Biochemist: The target is thymidylate kinase from Synergistota: MFITLEGIDGCGKSTQARMLYEALGGSRGAVLTREPGGWEGGAALREAVLGGTLRHPWSELFLFLLDRAEHAARVITPALEAGTHVVCERYHDSTLAYQVWGRGMPFGPVRDAALLAAFPKPDVTVLFDIDPELALSRVAKRGKPDAFEGEGLAFMRRICEGYRELASKDMERWLVVECGGRTAEDIFSETRRRLMDKGLAL

The starting binder is a nanobody: EVQLVESGGGVVQPGRSLRLSCAASGFTVWYYEMHWVRQAPGKGLEWIGNILTRGKTYYNPSLKSLVTISRDDSTNTLYLQMNSLRAEDTAIYYCARFNVMRLYFDYWGKGTLVTVSS

Co-folded model of the target and the binder:
Amino acid sequence: MFITLEGIDGCGKSTQARMLYEALGGSRGAVLTREPGGWEGGAALREAVLGGTLRHPWSELFLFLLDRAEHAARVITPALEAGTHVVCERYHDSTLAYQVWGRGMPFGPVRDAALLAAFPKPDVTVLFDIDPELALSRVAKRGKPDAFEGEGLAFMRRICEGYRELASKDMERWLVVECGGRTAEDIFSETRRRLMDKGLAL
Amino acid sequence: EVQLVESGGGVVQPGRSLRLSCAASGFTVWYYEMHWVRQAPGKGLEWIGNILTRGKTYYNPSLKSLVTISRDDSTNTLYLQMNSLRAEDTAIYYCARFNVMRLYFDYWGKGTLVTVSS
């Protein structure tokens, strides 16, 4: 099963990803990965796209898609073909949410560009939905922000709207989990139960 | 410097139990997914089991009733308890650290030999 985890920074996505990976048996049952940079050699690409040096929104998009092409070829597709679960933090829906809603890029052209490479489709996408103001305060505690964390509250609100819109149009694939005021264990218990209802064997 | 040092191997009679240790240094063992693997003479590597960061364990189904993996966080040490040993359990036993982001075992111990013989 190809499971993607989505949400704005500060939503607790990484904690939930690790908890799910471990519930699946760790490396014997799953691959835990992320975008950008989730492959050997991807660290330099991650720094280039998140380091705040790019000016043009299409440059960001092209680097994310380059990263995804290598990530899919080296990590995602081989794992899925071997029958291994993939737990991936951020994927196609991050590109739409951040580039279209966040940066104001046109939906049609961005979607069409992302579809040309025929990337693997997620079986389930979990949105960890959180108040953007709360998420932003948690990110600020971590020190140096990346290129997206430095954009401020209005940007993060547009991203949340993007995620909610995407989820509303494909309720078969998306699971929306509310995260404000809840423990990581409580969020995981709900997420686990709903993934099992979608056919994940835990 | 990251190091894994296995100990507790030796000659043991069939039907007996043995506990192996893996002393870790240069990193904190409970931050990592840790594994036990063995290699019998003339055979490939056989996965025994793992222990995950929150303490959950998984085992090779063929060995599940015979082995237990634990760790002592205060001594930074991983353990393999083996029961009802048989001649076919003769092998070199390794502990290994898995790198989740790179998807491979980045550090291995040198191994400890267990010989099950009457």

Numbering sequentially along each chain, where do they meet?

Structural biologist: Mainly at the target's helical stretch from Arg18 to Leu24, the following loop through Arg28, and strand residues Val31 and Leu32. All structures and binding effects here are computed, not measured.

Biochemist: The first round puts serine in place of Tyr58, a CDR2 residue that lies against target Gly25 and hydrogen-bonds to the backbone of Glu22 and Ala23. Is binding tighter?

Structural biologist: No, it is predicted to be far weaker, with no reliable pose. Serine is probably too short to reach that backbone.

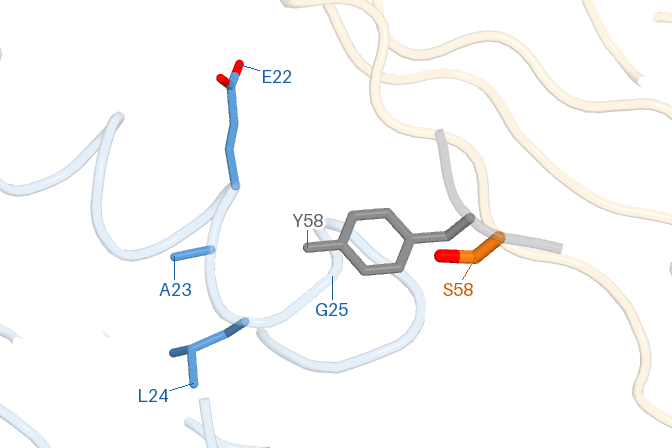
Serine (orange) in place of Tyr58 (gray), near target Glu22, Ala23 and Gly25 (blue). These views use one predicted model apiece and draw its polar contacts as dashes; some don't hold up in repeat predictions, and the text doesn't count them.

Biochemist: In CDR1, His35 hydrogen-bonds to target Ser27. Is serine in its place favourable?

Structural biologist: Strongly unfavourable, by prediction. No convincing complex emerges, perhaps because serine cannot span the gap.

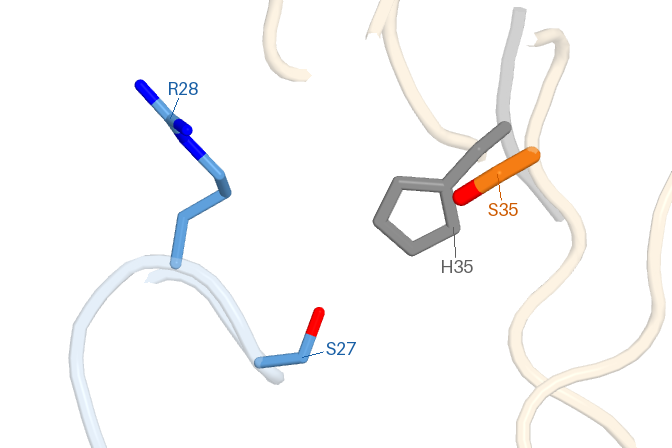
Serine in place of His35, near target Ser27 and Arg28.

Biochemist: Might tryptophan in place of Thr53, which hydrogen-bonds from CDR2 to target Glu22, bind more poorly?

Structural biologist: No, better binding is expected, and this becomes the working design. Trp53 keeps its backbone hydrogen bond to Glu22 and rests against target Arg18, Tyr21 and Leu32, while binder Arg54 gains a salt bridge to Glu22. The broad ring likely buries surface that threonine leaves exposed.

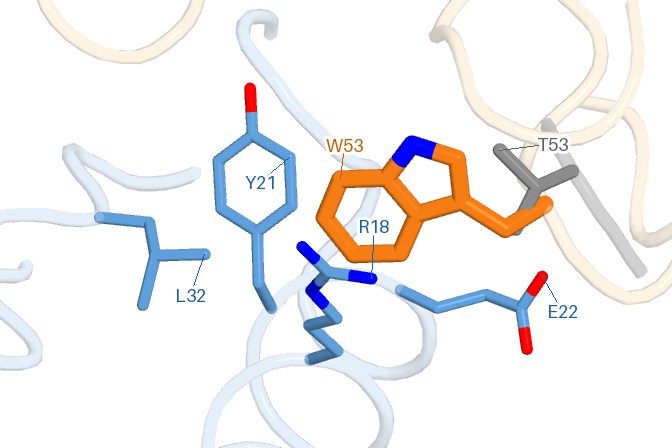
Tryptophan in place of Thr53, near target Arg18, Tyr21, Glu22 and Leu32.

Biochemist: In CDR3, Phe98 sits against target Ser27. Does valine in its place leave affinity intact?

Structural biologist: No, predicted affinity drops sharply. The pose is uncertain, but the smaller valine may leave a hollow beside the target loop.

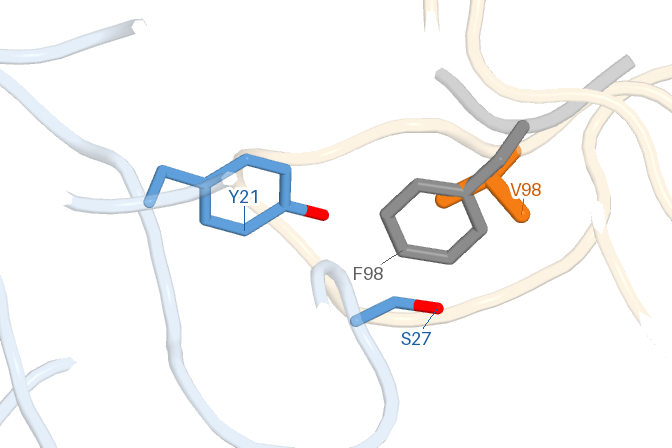
Valine in place of Phe98, near target Tyr21 and Ser27.

Biochemist: CDR2's Arg54 touches target Met19 and forms salt bridges with Glu22 and Glu185. Should asparagine there be avoided?

Structural biologist: Yes, modelled binding falls steeply, with no dependable pose. Short, neutral asparagine presumably cannot replace those charge pairs.

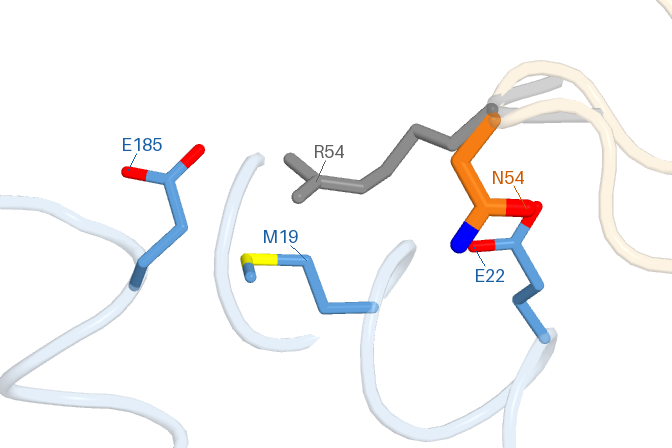
Asparagine in place of Arg54, overlaid on the earlier pose, near target Met19, Glu22 and Glu185.

Biochemist: This round puts aspartate in place of Glu33 and glycine in place of Leu52. The CDR1 glutamate hydrogen-bonds to target Tyr21 and Ser27; the CDR2 leucine contacts Glu22 and Gly26. Is this a weaker binder?

Structural biologist: Yes, much weaker in the predictions, and its placement is unclear. Shortened hydrogen-bonding reach, lost packing or both could be responsible.

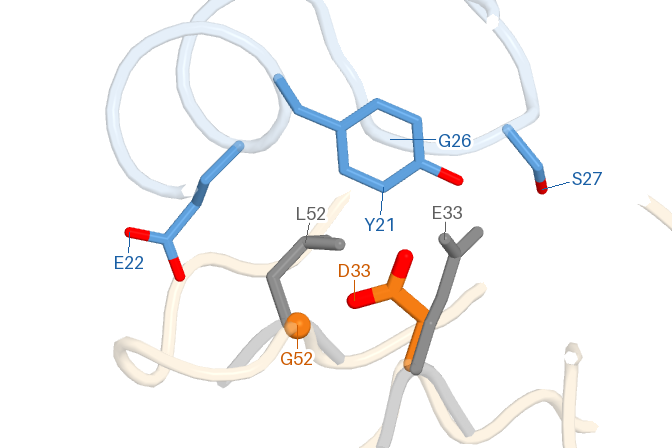
Aspartate and glycine in place of Glu33 and Leu52, overlaid on the earlier pose, near target Tyr21, Glu22 and Ser27.

Biochemist: Take tyrosine in place of Trp53, which covers target Arg18, Tyr21 and Leu32, with isoleucine in place of Tyr58, which bonds to the helix backbone. Does that bind more tightly?

Structural biologist: No, far less tightly, as computed. No trustworthy pose results. Isoleucine lacks a side-chain hydrogen-bond donor and tyrosine is smaller than tryptophan, but their effects cannot be separated.

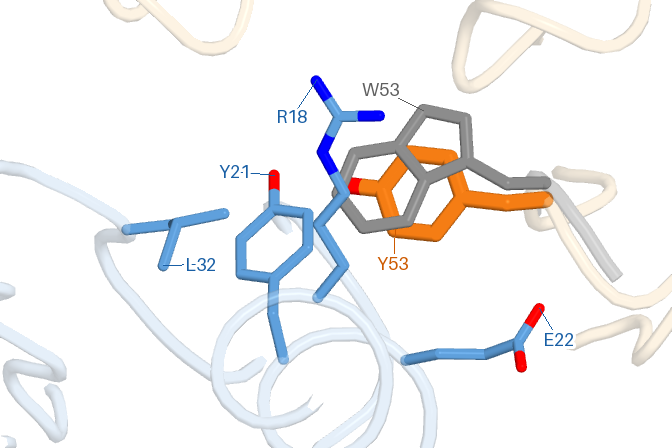
Tyrosine in place of Trp53, overlaid on the earlier pose, near target Arg18, Tyr21 and Leu32.

Biochemist: Is lysine in place of Leu52, against target Glu22 and Gly26, favourable or unfavourable?

Structural biologist: Predicted to be very unfavourable, with no settled pose. Despite the nearby glutamate, partly burying a charge may cost too much.

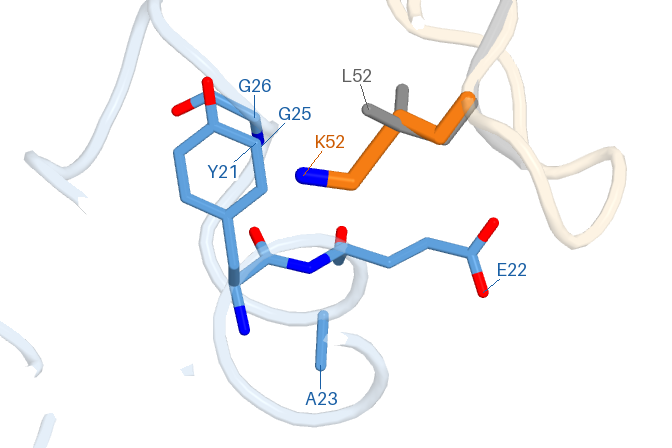
Lysine in place of Leu52, overlaid on the earlier pose, near target Glu22 and Gly26.

Biochemist: Might tryptophan in place of Tyr58 weaken binding, given tyrosine's bonds to the target backbone at Glu22 and Ala23?

Structural biologist: No, it is expected to bind better, and joins Trp53 in the working design. Trp58 keeps the bond to Glu22's backbone and lies over target Ala23 and Gly25. Its larger ring seems to cover the helix end better while still offering a donor.

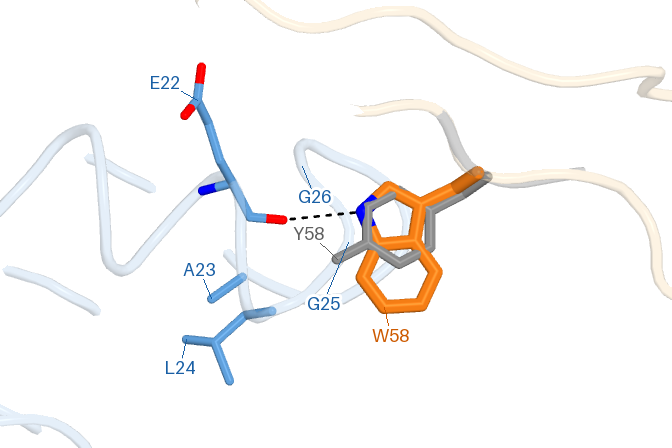
Tryptophan in place of Tyr58, near target Glu22, Ala23 and Gly25.

Biochemist: Now tyrosine in place of Trp53, with lysine in place of Arg54. The tryptophan contacts target Arg18, Tyr21, Glu22 and Leu32; the arginine pairs with Glu22 and Glu185. Does affinity survive?

Structural biologist: No, computed affinity falls a long way, and the binder has no clear placement. Keeping an aromatic ring and a positive charge appears insufficient, though either substitution could be to blame.

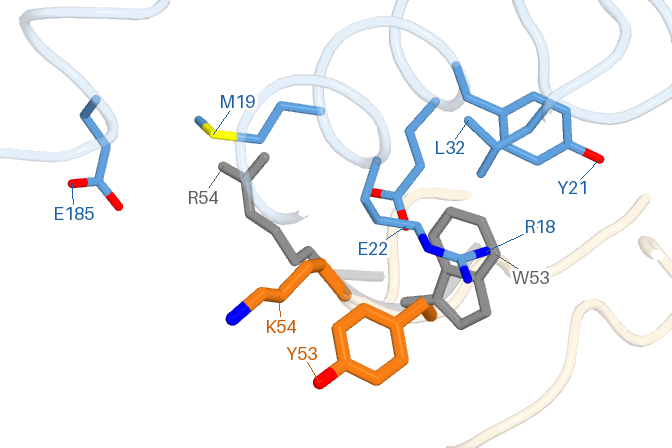
Tyrosine and lysine in place of Trp53 and Arg54, near target Tyr21, Glu22 and Glu185.

Biochemist: Consider arginine in place of Tyr31 in CDR1, with glutamate in place of Met101 in CDR3. The tyrosine has no lasting target contact; the methionine touches target Arg34 and Gly38. Should this pair be avoided?

Structural biologist: No, it boosts predicted binding, so both enter the working design. Arg31 only grazes target Arg18, Glu101 has no consistent partner, and Trp53 loses contact with target Leu32. These contacts don't explain the gain, and neither substitution can be credited alone.

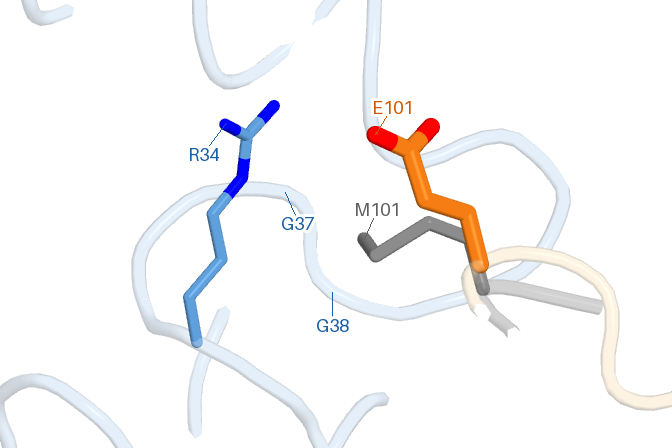
Glutamate in place of Met101, near target Arg34 and Gly38.

Biochemist: Trp53 now rests on target Arg18, Tyr21 and Glu22. Does leucine in its place make a weaker binder?

Structural biologist: Yes, a far weaker one is predicted. Leucine merely brushes Arg18 and Glu22, suggesting that hydrophobicity without tryptophan's breadth is not enough.

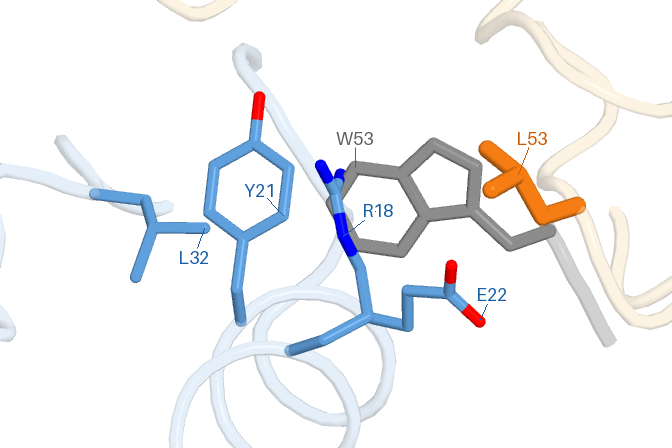
Leucine in place of Trp53, near target Arg18, Tyr21 and Glu22.

Biochemist: What about proline in place of Trp58, which covers target Ala23 and Gly25, plus isoleucine in place of Val100, which meets Tyr21 and Leu32 from CDR3? Any tighter?

Structural biologist: No, modelled binding is much looser. Ile100 keeps valine's partners, but Pro58 retains only Gly25. Despite some new packing elsewhere, binder Asn50 loses its hydrogen bond to Gly25's backbone, and Trp53 its packing against target Glu22. Proline, which cannot donate a hydrogen bond, is the likelier cause, though this round doesn't isolate it.

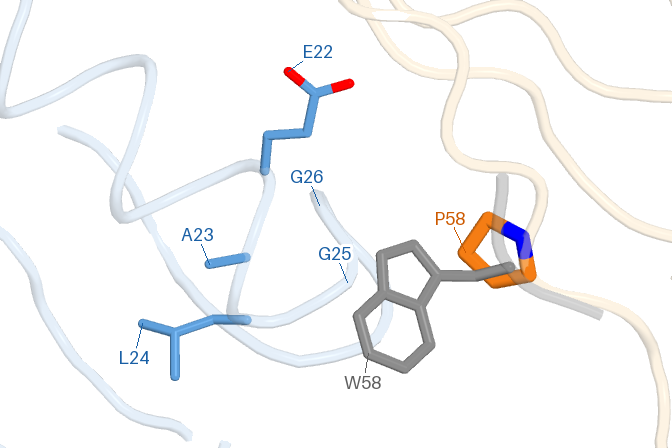
Proline in place of Trp58, near target Glu22, Ala23 and Gly25.

Biochemist: Arg54 contacts target Met19 and Glu22 and pairs with Glu185. Is tyrosine in its place favourable?

Structural biologist: Highly unfavourable, the predictions say. The binder shifts, and Tyr54 lies against target Arg18 instead. As with asparagine, losing the salt bridge probably matters.

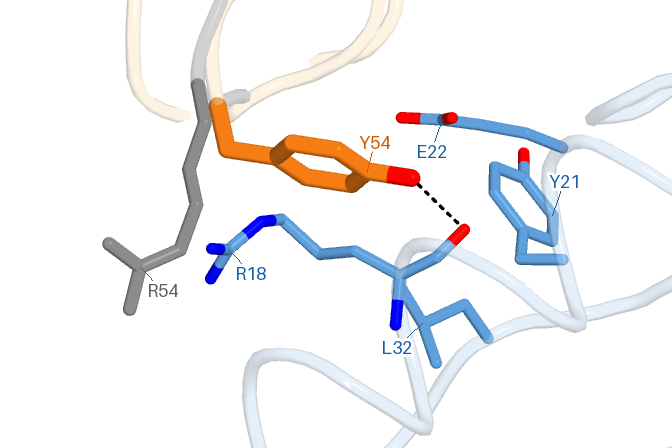
Tyrosine in place of Arg54, with the old binder overlaid on the new pose, near target Arg18 and Glu22.

Biochemist: Might phenylalanine in place of Leu52, which now touches only target Glu22, bind more poorly?

Structural biologist: Yes, much poorer binding is expected. The ring touches more, reaching target Tyr21, Gly25 and Gly26 too, but binder Trp53 and Arg54 both lose their backbone hydrogen bonds to Glu22. Its bulk may push CDR2 out of position.

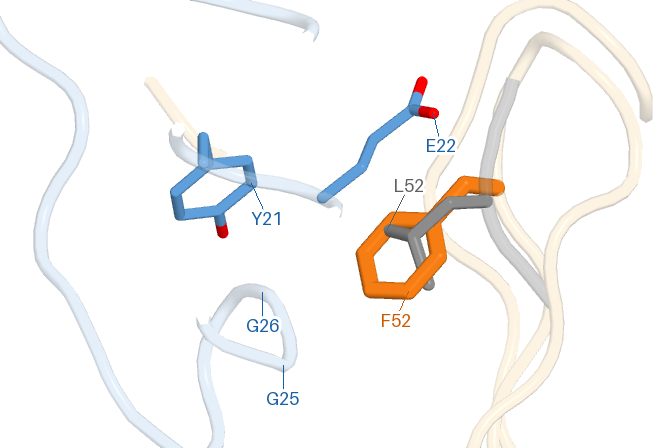
Phenylalanine in place of Leu52, near target Tyr21, Glu22, Gly25 and Gly26.

Biochemist: Does phenylalanine in place of Val100, against target Tyr21 and Leu32, leave affinity intact?

Structural biologist: No, predicted affinity drops. Phe100 only skims those residues, although binder Trp53 regains Leu32. The ring probably fits this spot less well than compact valine.

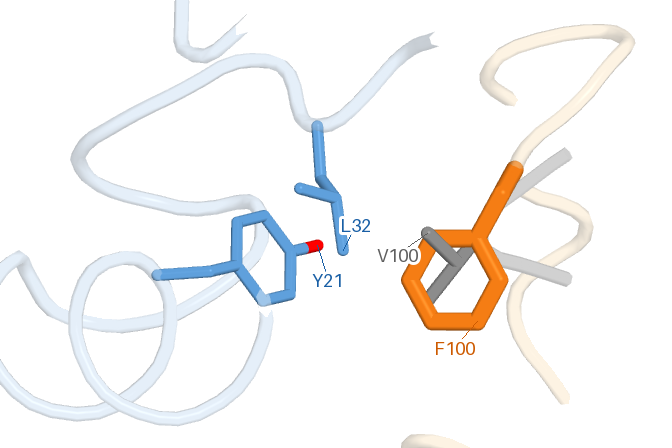
Phenylalanine in place of Val100, near target Tyr21 and Leu32.

Biochemist: Which design comes out best?

Structural biologist: The one carrying Arg31, Trp53, Trp58 and Glu101. It is predicted to bind far better than the start, with a confidently modelled interface: EVQLVESGGGVVQPGRSLRLSCAASGFTVWRYEMHWVRQAPGKGLEWIGNILWRGKTWYNPSLKSLVTISRDDSTNTLYLQMNSLRAEDTAIYYCARFNVERLYFDYWGKGTLVTVSS

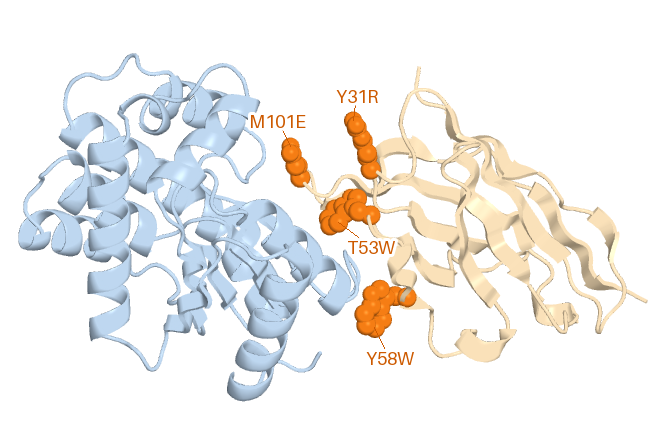
The final complex, with target pale blue, binder pale orange and side chains that differ from the start as orange spheres.

Biochemist: So what does this target want from a binder?

Structural biologist: The predictions favour a CDR2 fitted closely around target Glu22: tryptophan at 53 for broad packing, tryptophan at 58 for packing and a hydrogen bond to the helix backbone, medium-sized nonpolar leucine at 52, and arginine at 54 to reach target Glu185. Around target Ser27, they favour keeping the binder's hydrogen-bonding Glu33 and His35 and aromatic Phe98, although Glu33 is never varied alone. Compact Val100 suits target Tyr21 and Leu32, while Arg31 and Glu101 are supported only as a pair.

They argue against shrinking the interface aromatics or His35, removing the charge at 54, putting lysine at 52, or placing a bulky ring at 52 or 100. Extra contact seems a poor trade when it costs CDR2 its hydrogen bonds.